Substitutions in a minibinder against a Brucella phage ABA sandwich domain-containing protein

The target was a phage ABA sandwich domain-containing protein from Brucella, possibly a single domain of it. The site comprised an exposed β-strand edge and the adjoining face of the sheet, where aromatic side chains were bordered by acidic ones.

Target sequence: MTQNLITRLSKLDAPDRGMDAEIEVAVRRIEAARSGLAEEYWANWQASPDGTVYDPHTRYSSNPFTASVDAVIALAKRVFGKVGYSVAETEDDGEAPFAFIHVNGEAYLGEGAMPAIALLIALLRAKEASHG

Starting 80-residue minibinder: EEIEYDFENELITEEDLEMAFNFLDYAFEKKGKKKSPEIEKALEELVKNRKKITAREVIEFIEEAAREAGFRFRPMRFLR

Structure prediction before any mutation:
């Protein structure tokens, strides 16, 4: 699941509302499982290409993770609590932004077309490594 | 609502320093550049004085050094 998202994010050249919704669902599923909710409560959560997240009883708009570094920072704090991060970009057209997430004594690299996407990839790699 | 804790005036930790070096090493490697002797000397001083250096001082240095590598200033925060 997480590695599939990382691969797809790596191929984006712009913000993507569908990816925002998928990431929101993925994170919410992790939070629900961590809180002890049975799978039957969260297995039916769905993401749509327009950025909407559906559960059987409600709908809401996902946070703009692929467009906003601030949204990804908030997500990182949601997922890990205390987390270090760094983001860099260049004015040169031929070089992608990069980012790191620092957690549990490790550094996780992300690169992507946008600073937010780079940081998001780093975050998802850190989460995948935590097995959580 | 939880108020975010400000760690800028806290002393740097070994983990924070490793994060800073990792960031800089990657920035220069990505550009195919070598750190100047001035940057290398400053990094040695950071390690030497790490028990007296704040997180803010390290962040300010790293951001300035990243510009020498050709990267624009972006937010950075150490883990606390």
């Amino acid at each position: 699941m997480t590695q599939n998202l990382i691969t797809r994010l790596s191929k984006l050249d712009a913000p993507d509302r569908g990816m925002d919704a998928e990431i929101e669902v993925a994170v919410r599923r992790i939070e629900a499982a961590r809180s002890g909710l049975a799978e039957e409560y969260w297995a039916n959560w769905q993401a749509s290409p327009d950025g909407t997240v559906y559960d059987p009883h409600t709908r809401y708009s996902s946070n703009p993770f692929t467009a906003s570094v601030d949204a990804v920072i908030a997500l990182a704090k949601r997922v890990f609590g205390k987390v270090g991060y760094s983001v860099a970009e260049t004015e040169d057209d031929g070089e992608a932004p990069f980012a790191f997430i620092h957690v549990n004594g490790e550094a996780y690299l992300g690169e992507g077309a946008m600073p937010a996407i780079a940081l998001l990839i780093a975050l998802l790699r850190a989460k995948e490594a935590s097995h959580g | 609502e939880e108020i975010e804790y400000d760690f800028e005036n806290e002393l740097i930790t070994e983990e924070d320093l490793e994060m800073a070096f990792n960031f800089l090493d990657y920035a220069f490697e990505k550009k195919g550049k070598k750190k100047s002797p001035e940057i290398e000397k400053a990094l040695e001083e950071l390690v030497k004085n790490r028990k007296k250096i704040t997180a803010r001082e390290v962040i300010e240095f790293i951001e300035e050094a990243a510009r020498e590598a050709g990267f624009r200033f972006r937010p950075m925060r150490f883990l606390r």

All structures and all statements about binding came from prediction, and none from measurement.

In the starting model, binder helix 1 lay across target F98, F100 and H102, while binder strand 1 paired with the target edge from Y85 to E89. Each variant was made from the best design so far, the incumbent, and compared with it.

1. A27R/M76F ranked lower than the starting design and was discarded. In helix 1, R27 kept the packing of A27 against target F98 and added a salt bridge to target E95. In strand 1, M76 had rested on target S86, whereas F76 only grazed that region. The binder shifted, and its K30, K31 and F71 lost contacts with target F98, T90 and A88, respectively. Added bulk may have disturbed the fit, but neither substitution was tested alone.

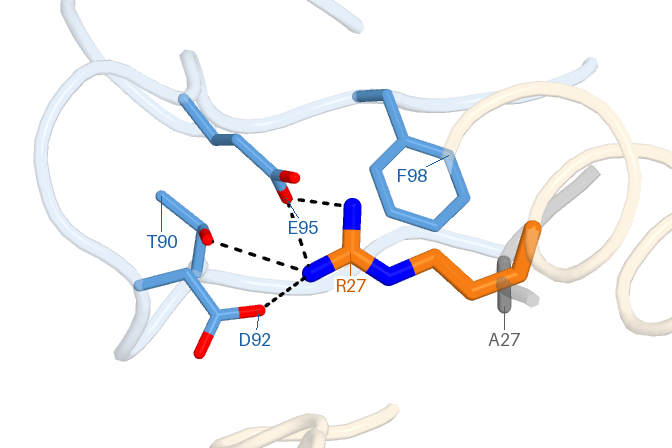
A27R near target T90, D92, E95 and F98, with the old side chain in gray, the new one in orange and target residues in blue. The close-ups each come from a single predicted structure, whose polar contacts are dashed; the text counts only contacts that most of the models share.

2. F7P/L17V left the ranking essentially unchanged and was not kept. Neither binder position, 7 in a loop or 17 in helix 1, made persistent contact with the target before or after. The backbone hydrogen bond from binder P75 to target V87 disappeared without evident cost.

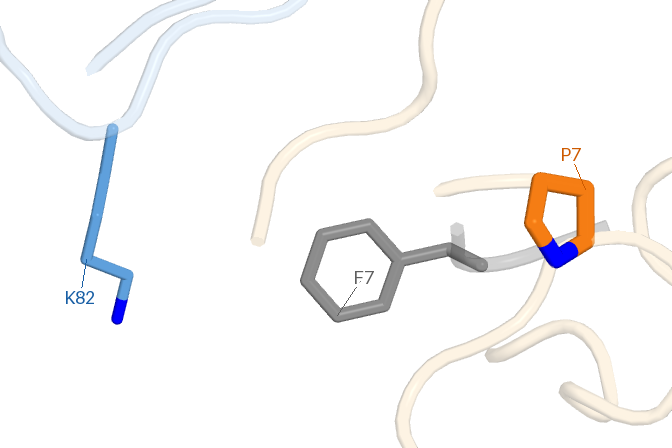
F7P, shown with target K82.

3. K30Y was predicted to weaken binding and was rejected. K30, in binder helix 1, had lain against target F98 and formed a salt bridge with target E111. Tyrosine only brushed target E95, A96 and E111, and the binder moved, separating its F71 from target A88 and E89. Lysine probably suited this spot because its flexible chain could cover an aromatic ring while delivering a positive charge to the acidic border.

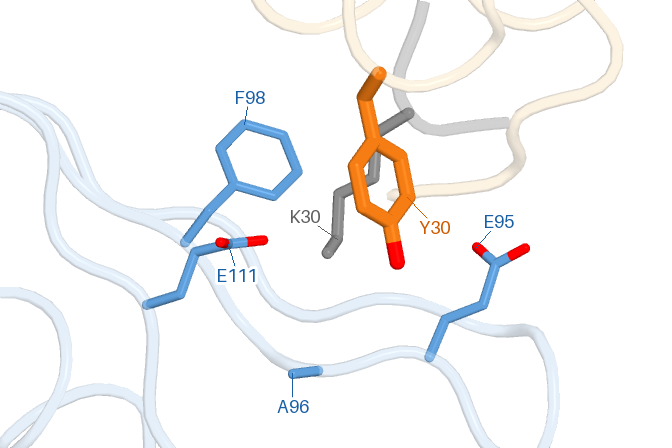
K30Y among target E95, A96, F98 and E111.

4. N22H/Y26S ranked lower, so the starting design remained the incumbent. In helix 1, Y26 had covered target F98, F100 and L109 and hydrogen-bonded to target E111; the much smaller serine reached only F100. Binder residue 22 meanwhile exchanged target F100 for A107. Reduced coverage of the hydrophobic patch was a plausible cause, although the effects of the two substitutions could not be separated.

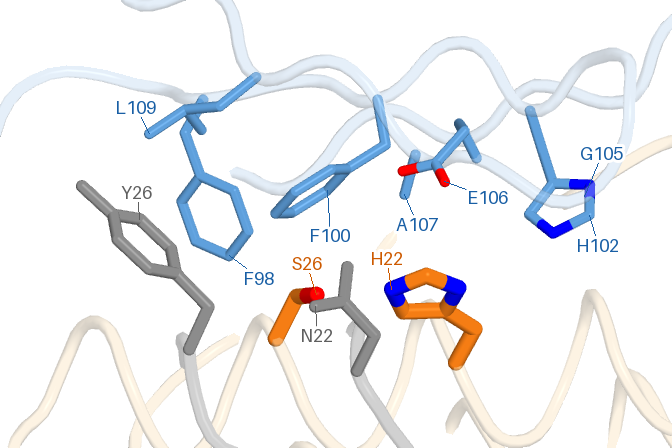
N22H/Y26S with target residues including F98, F100, H102, A107 and L109.

5. E15M ranked about level with the incumbent and was not adopted. E15, in binder helix 1, had no lasting target contact, and methionine merely skimmed target G84 and H102. The pose shifted, with salt bridges gained and packing lost elsewhere. The new hydrophobic side chain apparently lay too far out to bury much surface.

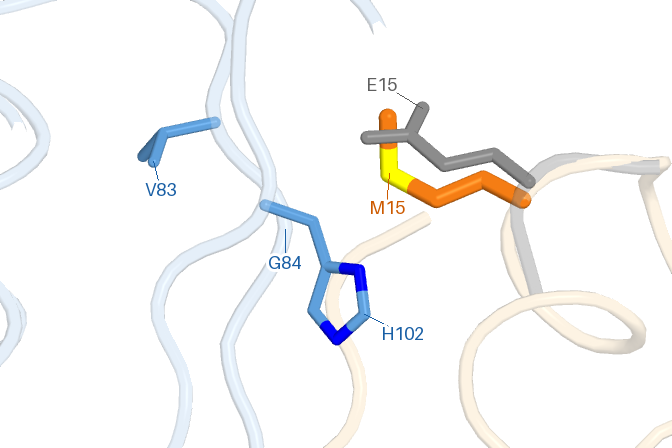
E15M near target V83, G84 and H102, with the old binder superposed on the new pose.

6. F78M made no appreciable difference to predicted binding and was dropped. In the binder loop following strand 1, phenylalanine had made glancing contact with target V83 and G84, and methionine did so with V83 alone. Neither side chain was well engaged, which may explain the tolerance.

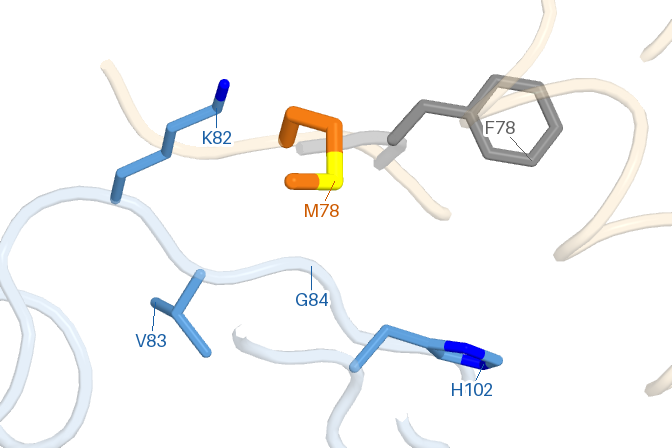
F78M beside target K82, V83, G84 and H102.

7. With R74F, the ranking held steady and the incumbent stayed. R74, in binder strand 1, had packed along target V87, A88 and E89 and formed a salt bridge with E89. Phenylalanine kept contact with V87 and E89 and reached target P115. Either the new nonpolar contact offset the lost charge pair, or that pair had contributed little.

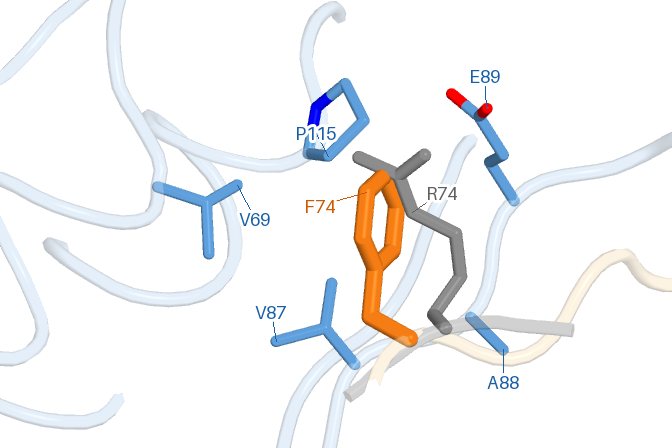
R74F with target V69, V87, A88, E89 and P115.

8. L79I was predicted to bind about as well as the incumbent and was not retained. The leucine in this binder loop had touched target K82, V83 and G84. Isoleucine instead lay against target K77, V83 and Y85 and made a backbone hydrogen bond to V83, while binder P75 lost its bond to target V87. The rearrangement appeared to be an even trade.

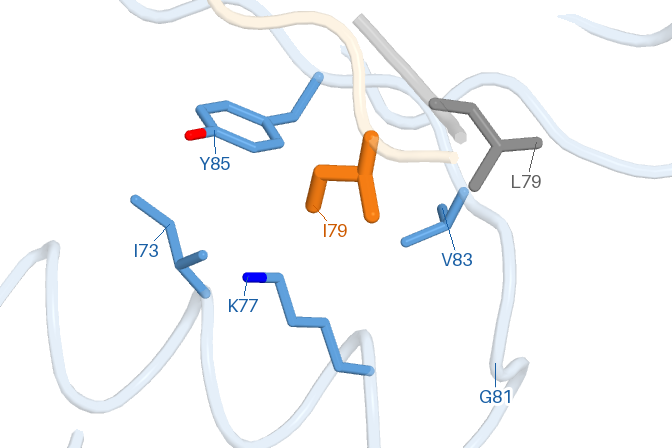
L79I near target I73, K77, G81, V83 and Y85, with the old binder overlaid on the new pose.

9. R72F ranked on a par with the incumbent and was set aside. This strand 1 residue kept its backbone hydrogen bond to target E89 and its packing with target E91. The salt bridges to E89 from both binder R72 and R74 vanished, while binder P75 gained packing with target V69 and V87. Charge pairing with E89 therefore seemed dispensable while the strands stayed paired.

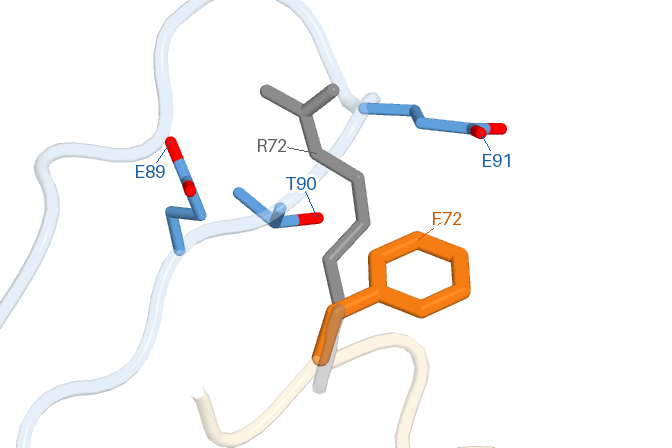
R72F alongside target E89, T90 and E91.

10. F7P alone was neutral in the ranking and was not carried forward. As in variant 2, this binder loop position had no stable target contact, and the bond between binder P75 and target V87 was lost. The loop appeared to accommodate the restricted backbone of proline without benefiting from it.

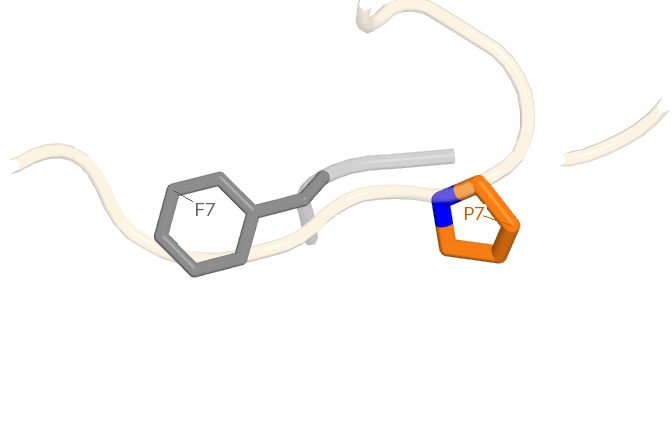
F7P with the old binder superposed on the new pose and no target residue near enough to draw.

11. Y26K/L79P neither improved nor impaired predicted binding appreciably, and the incumbent stood. In helix 1, K26 preserved the packing against target F98, F100 and L109 and replaced the hydrogen bond to target E111 with a salt bridge. In the loop, P79 retained target K82 and G84 and exchanged V83 for H102. Unlike the serine of variant 4, lysine seemed long enough to stand in for tyrosine, though opposing effects of the two substitutions remained possible.

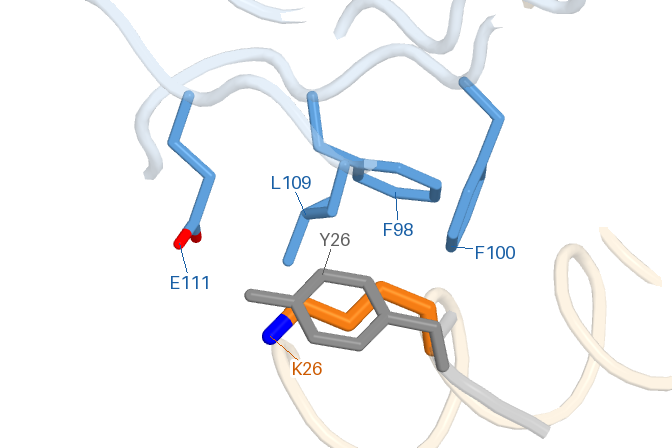
Y26K against target F98, F100, L109 and E111.

12. F78V ranked much the same as the incumbent and was not taken up. Valine, like the phenylalanine and methionine before it, made only marginal contact with target V83. Neighboring binder L79 left target K82, gaining packing with target K77 and Y85 and a backbone hydrogen bond to V83. As in variant 8, this loop arrangement brought no evident advantage.

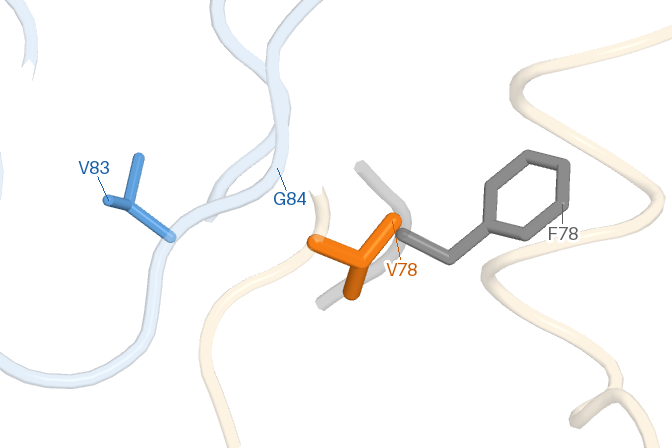
F78V next to target V83 and G84.

13. P75A was predicted to strengthen binding and became the incumbent. P75, in binder strand 1, had made only a backbone hydrogen bond to target V87. Alanine kept that bond and packed against target Y85 and V87, while binder F73 gained contact with target A88. Proline lacks an amide hydrogen and constrains the backbone, so its removal probably allowed more regular pairing with the target edge.

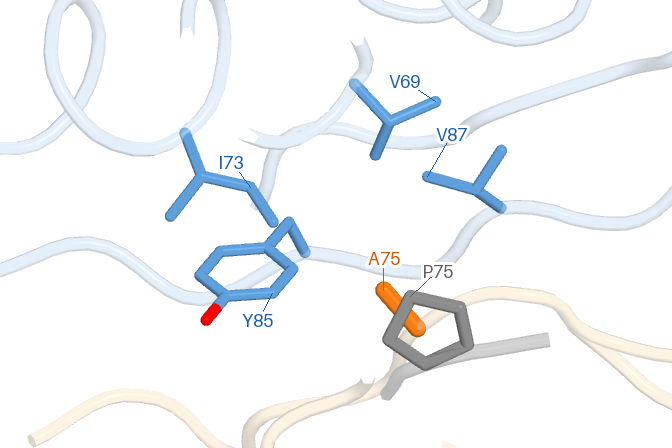
P75A with target V69, I73, Y85 and V87.

14. Adding E4Y to the P75A design produced no clear change in rank, and it was not kept. In that incumbent, binder loop residue E4 formed a salt bridge with target K77 and a hydrogen bond with target Y85. Tyrosine maintained no target contact, which suggested that these polar interactions, probably in competition with water, added little.

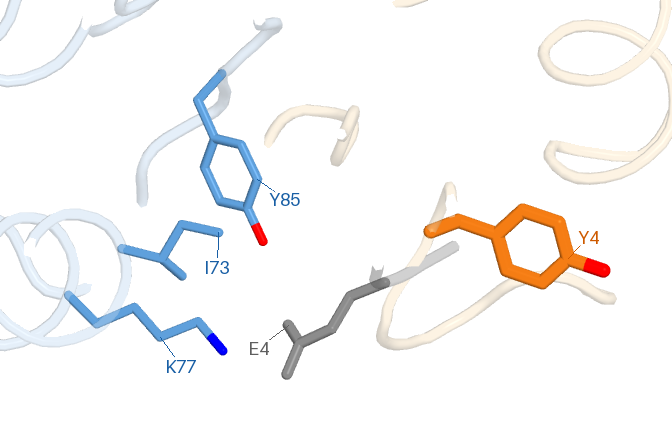
E4Y near target I73, K77 and Y85.

15. R77Q left predicted binding about where it was, and the incumbent was retained. Binder R77, in strand 1, had sat close to the similarly charged target K77. Glutamine removed this potential repulsion while preserving the backbone hydrogen bond and packing with target Y85. Those shared contacts appeared to matter more than the charge.

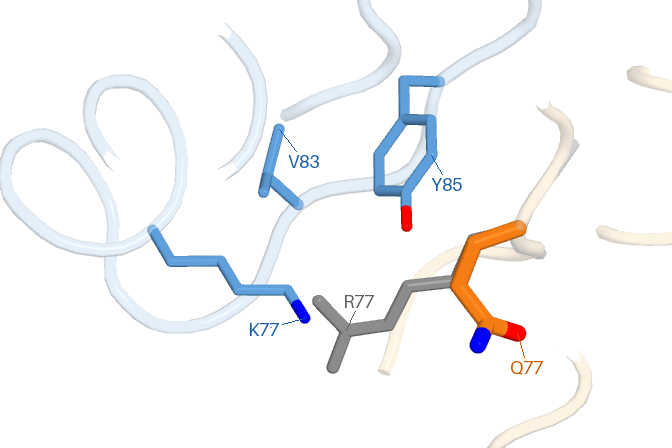
Binder R77Q beside target K77, V83 and Y85.

16. N22T/R74V ranked higher, and both substitutions were carried forward with P75A. In helix 1, T22 kept the contact of N22 with target F100 and added target H102. In strand 1, V74 gave up the salt bridge to target E89, kept the backbone bond to V87, and extended its packing from target V87 and E89 to V69, A88 and P115. β-Branched valine favors strands and may have suited this largely nonpolar surface, but the gain could have come from either substitution or both.

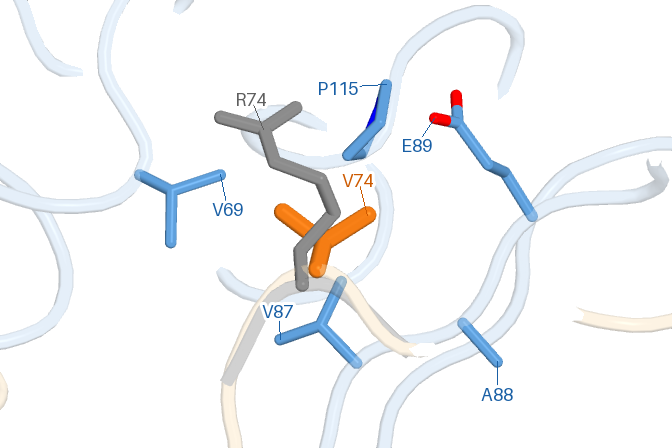
R74V among target V69, V87, A88, E89 and P115.

17. F73L was predicted to improve binding further and joined the incumbent. In binder strand 1, phenylalanine had only grazed target V87, and leucine lightly touched V87 and A88. Farther away, binder E4 and D6 gained salt bridges to target K77, and E4 a hydrogen bond to target Y85, while binder V74 lost contact with target V69. The local contacts did not explain the improvement, and variant 14 argued against crediting E4.

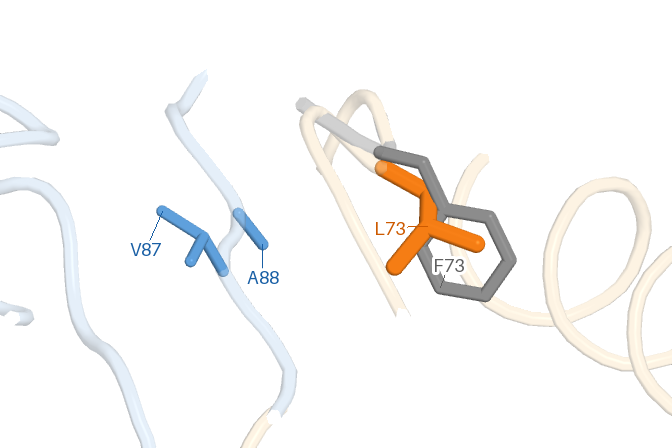
F73L with target V87 and A88.

18. Y26E ranked about equal to the incumbent and was not adopted. Glutamate at this helix 1 position still packed against target F98, F100 and L109, but the hydrogen bond to target E111 gave way to a close approach of like charges. Binder K30 gained packing with E111 and may have tempered the repulsion. As with lysine, reaching across the patch seemed more important than aromaticity or charge.

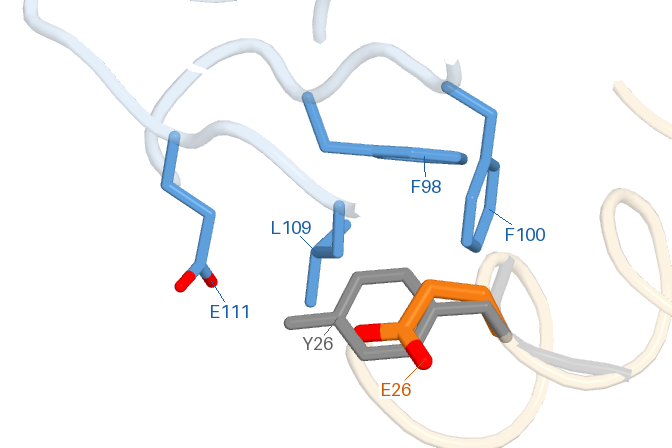
Y26E against target F98, F100, L109 and E111.

The best design overall was variant 17, which carried N22T/F73L/R74V/P75A. It ranked far higher than the starting design, and its interface was predicted with confidence.

Final sequence: EEIEYDFENELITEEDLEMAFTFLDYAFEKKGKKKSPEIEKALEELVKNRKKITAREVIEFIEEAAREAGFRLVAMRFLR

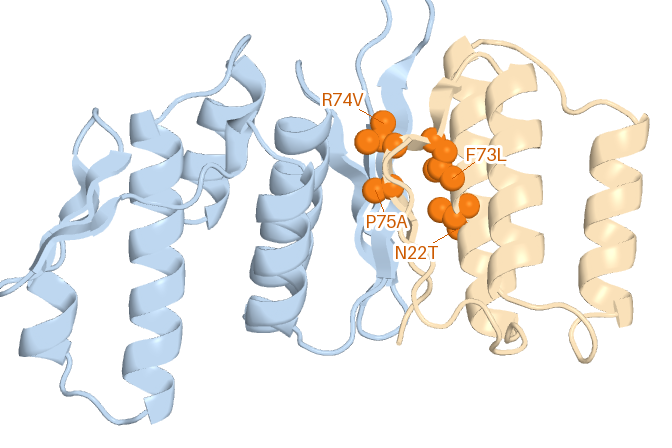
The final complex, with the target in pale blue, the binder in pale orange and side chains differing from the start as orange spheres.

Along the target edge, the predictions favored a binder strand whose residues 72, 74, 75 and 77 paired through the backbone with target E89, V87 and Y85. They preferred alanine to proline at 75 and leucine to phenylalanine at 73, and favored valine at 74 when combined with threonine at helix position 22. The arginines at binder 72, 74 and 77 were each replaceable, and substitutions at binder 4, 7, 15, 17, 78 and 79 offered no evident gain.

On the sheet face, the predictions favored a helix covering target F98, F100, H102 and L109, with a side chain at binder 26 long enough to span the patch and a lysine at 30 reaching target E111. Binder M19, F23 and F71 supplied further hydrophobic packing, and binder K31 paired with target D92, although none of these was varied. The changes to avoid, by these predictions, were tyrosine at 30, the bulkier pair A27R/M76F, and N22H/Y26S, which left much of the aromatic patch without its contacts from those positions.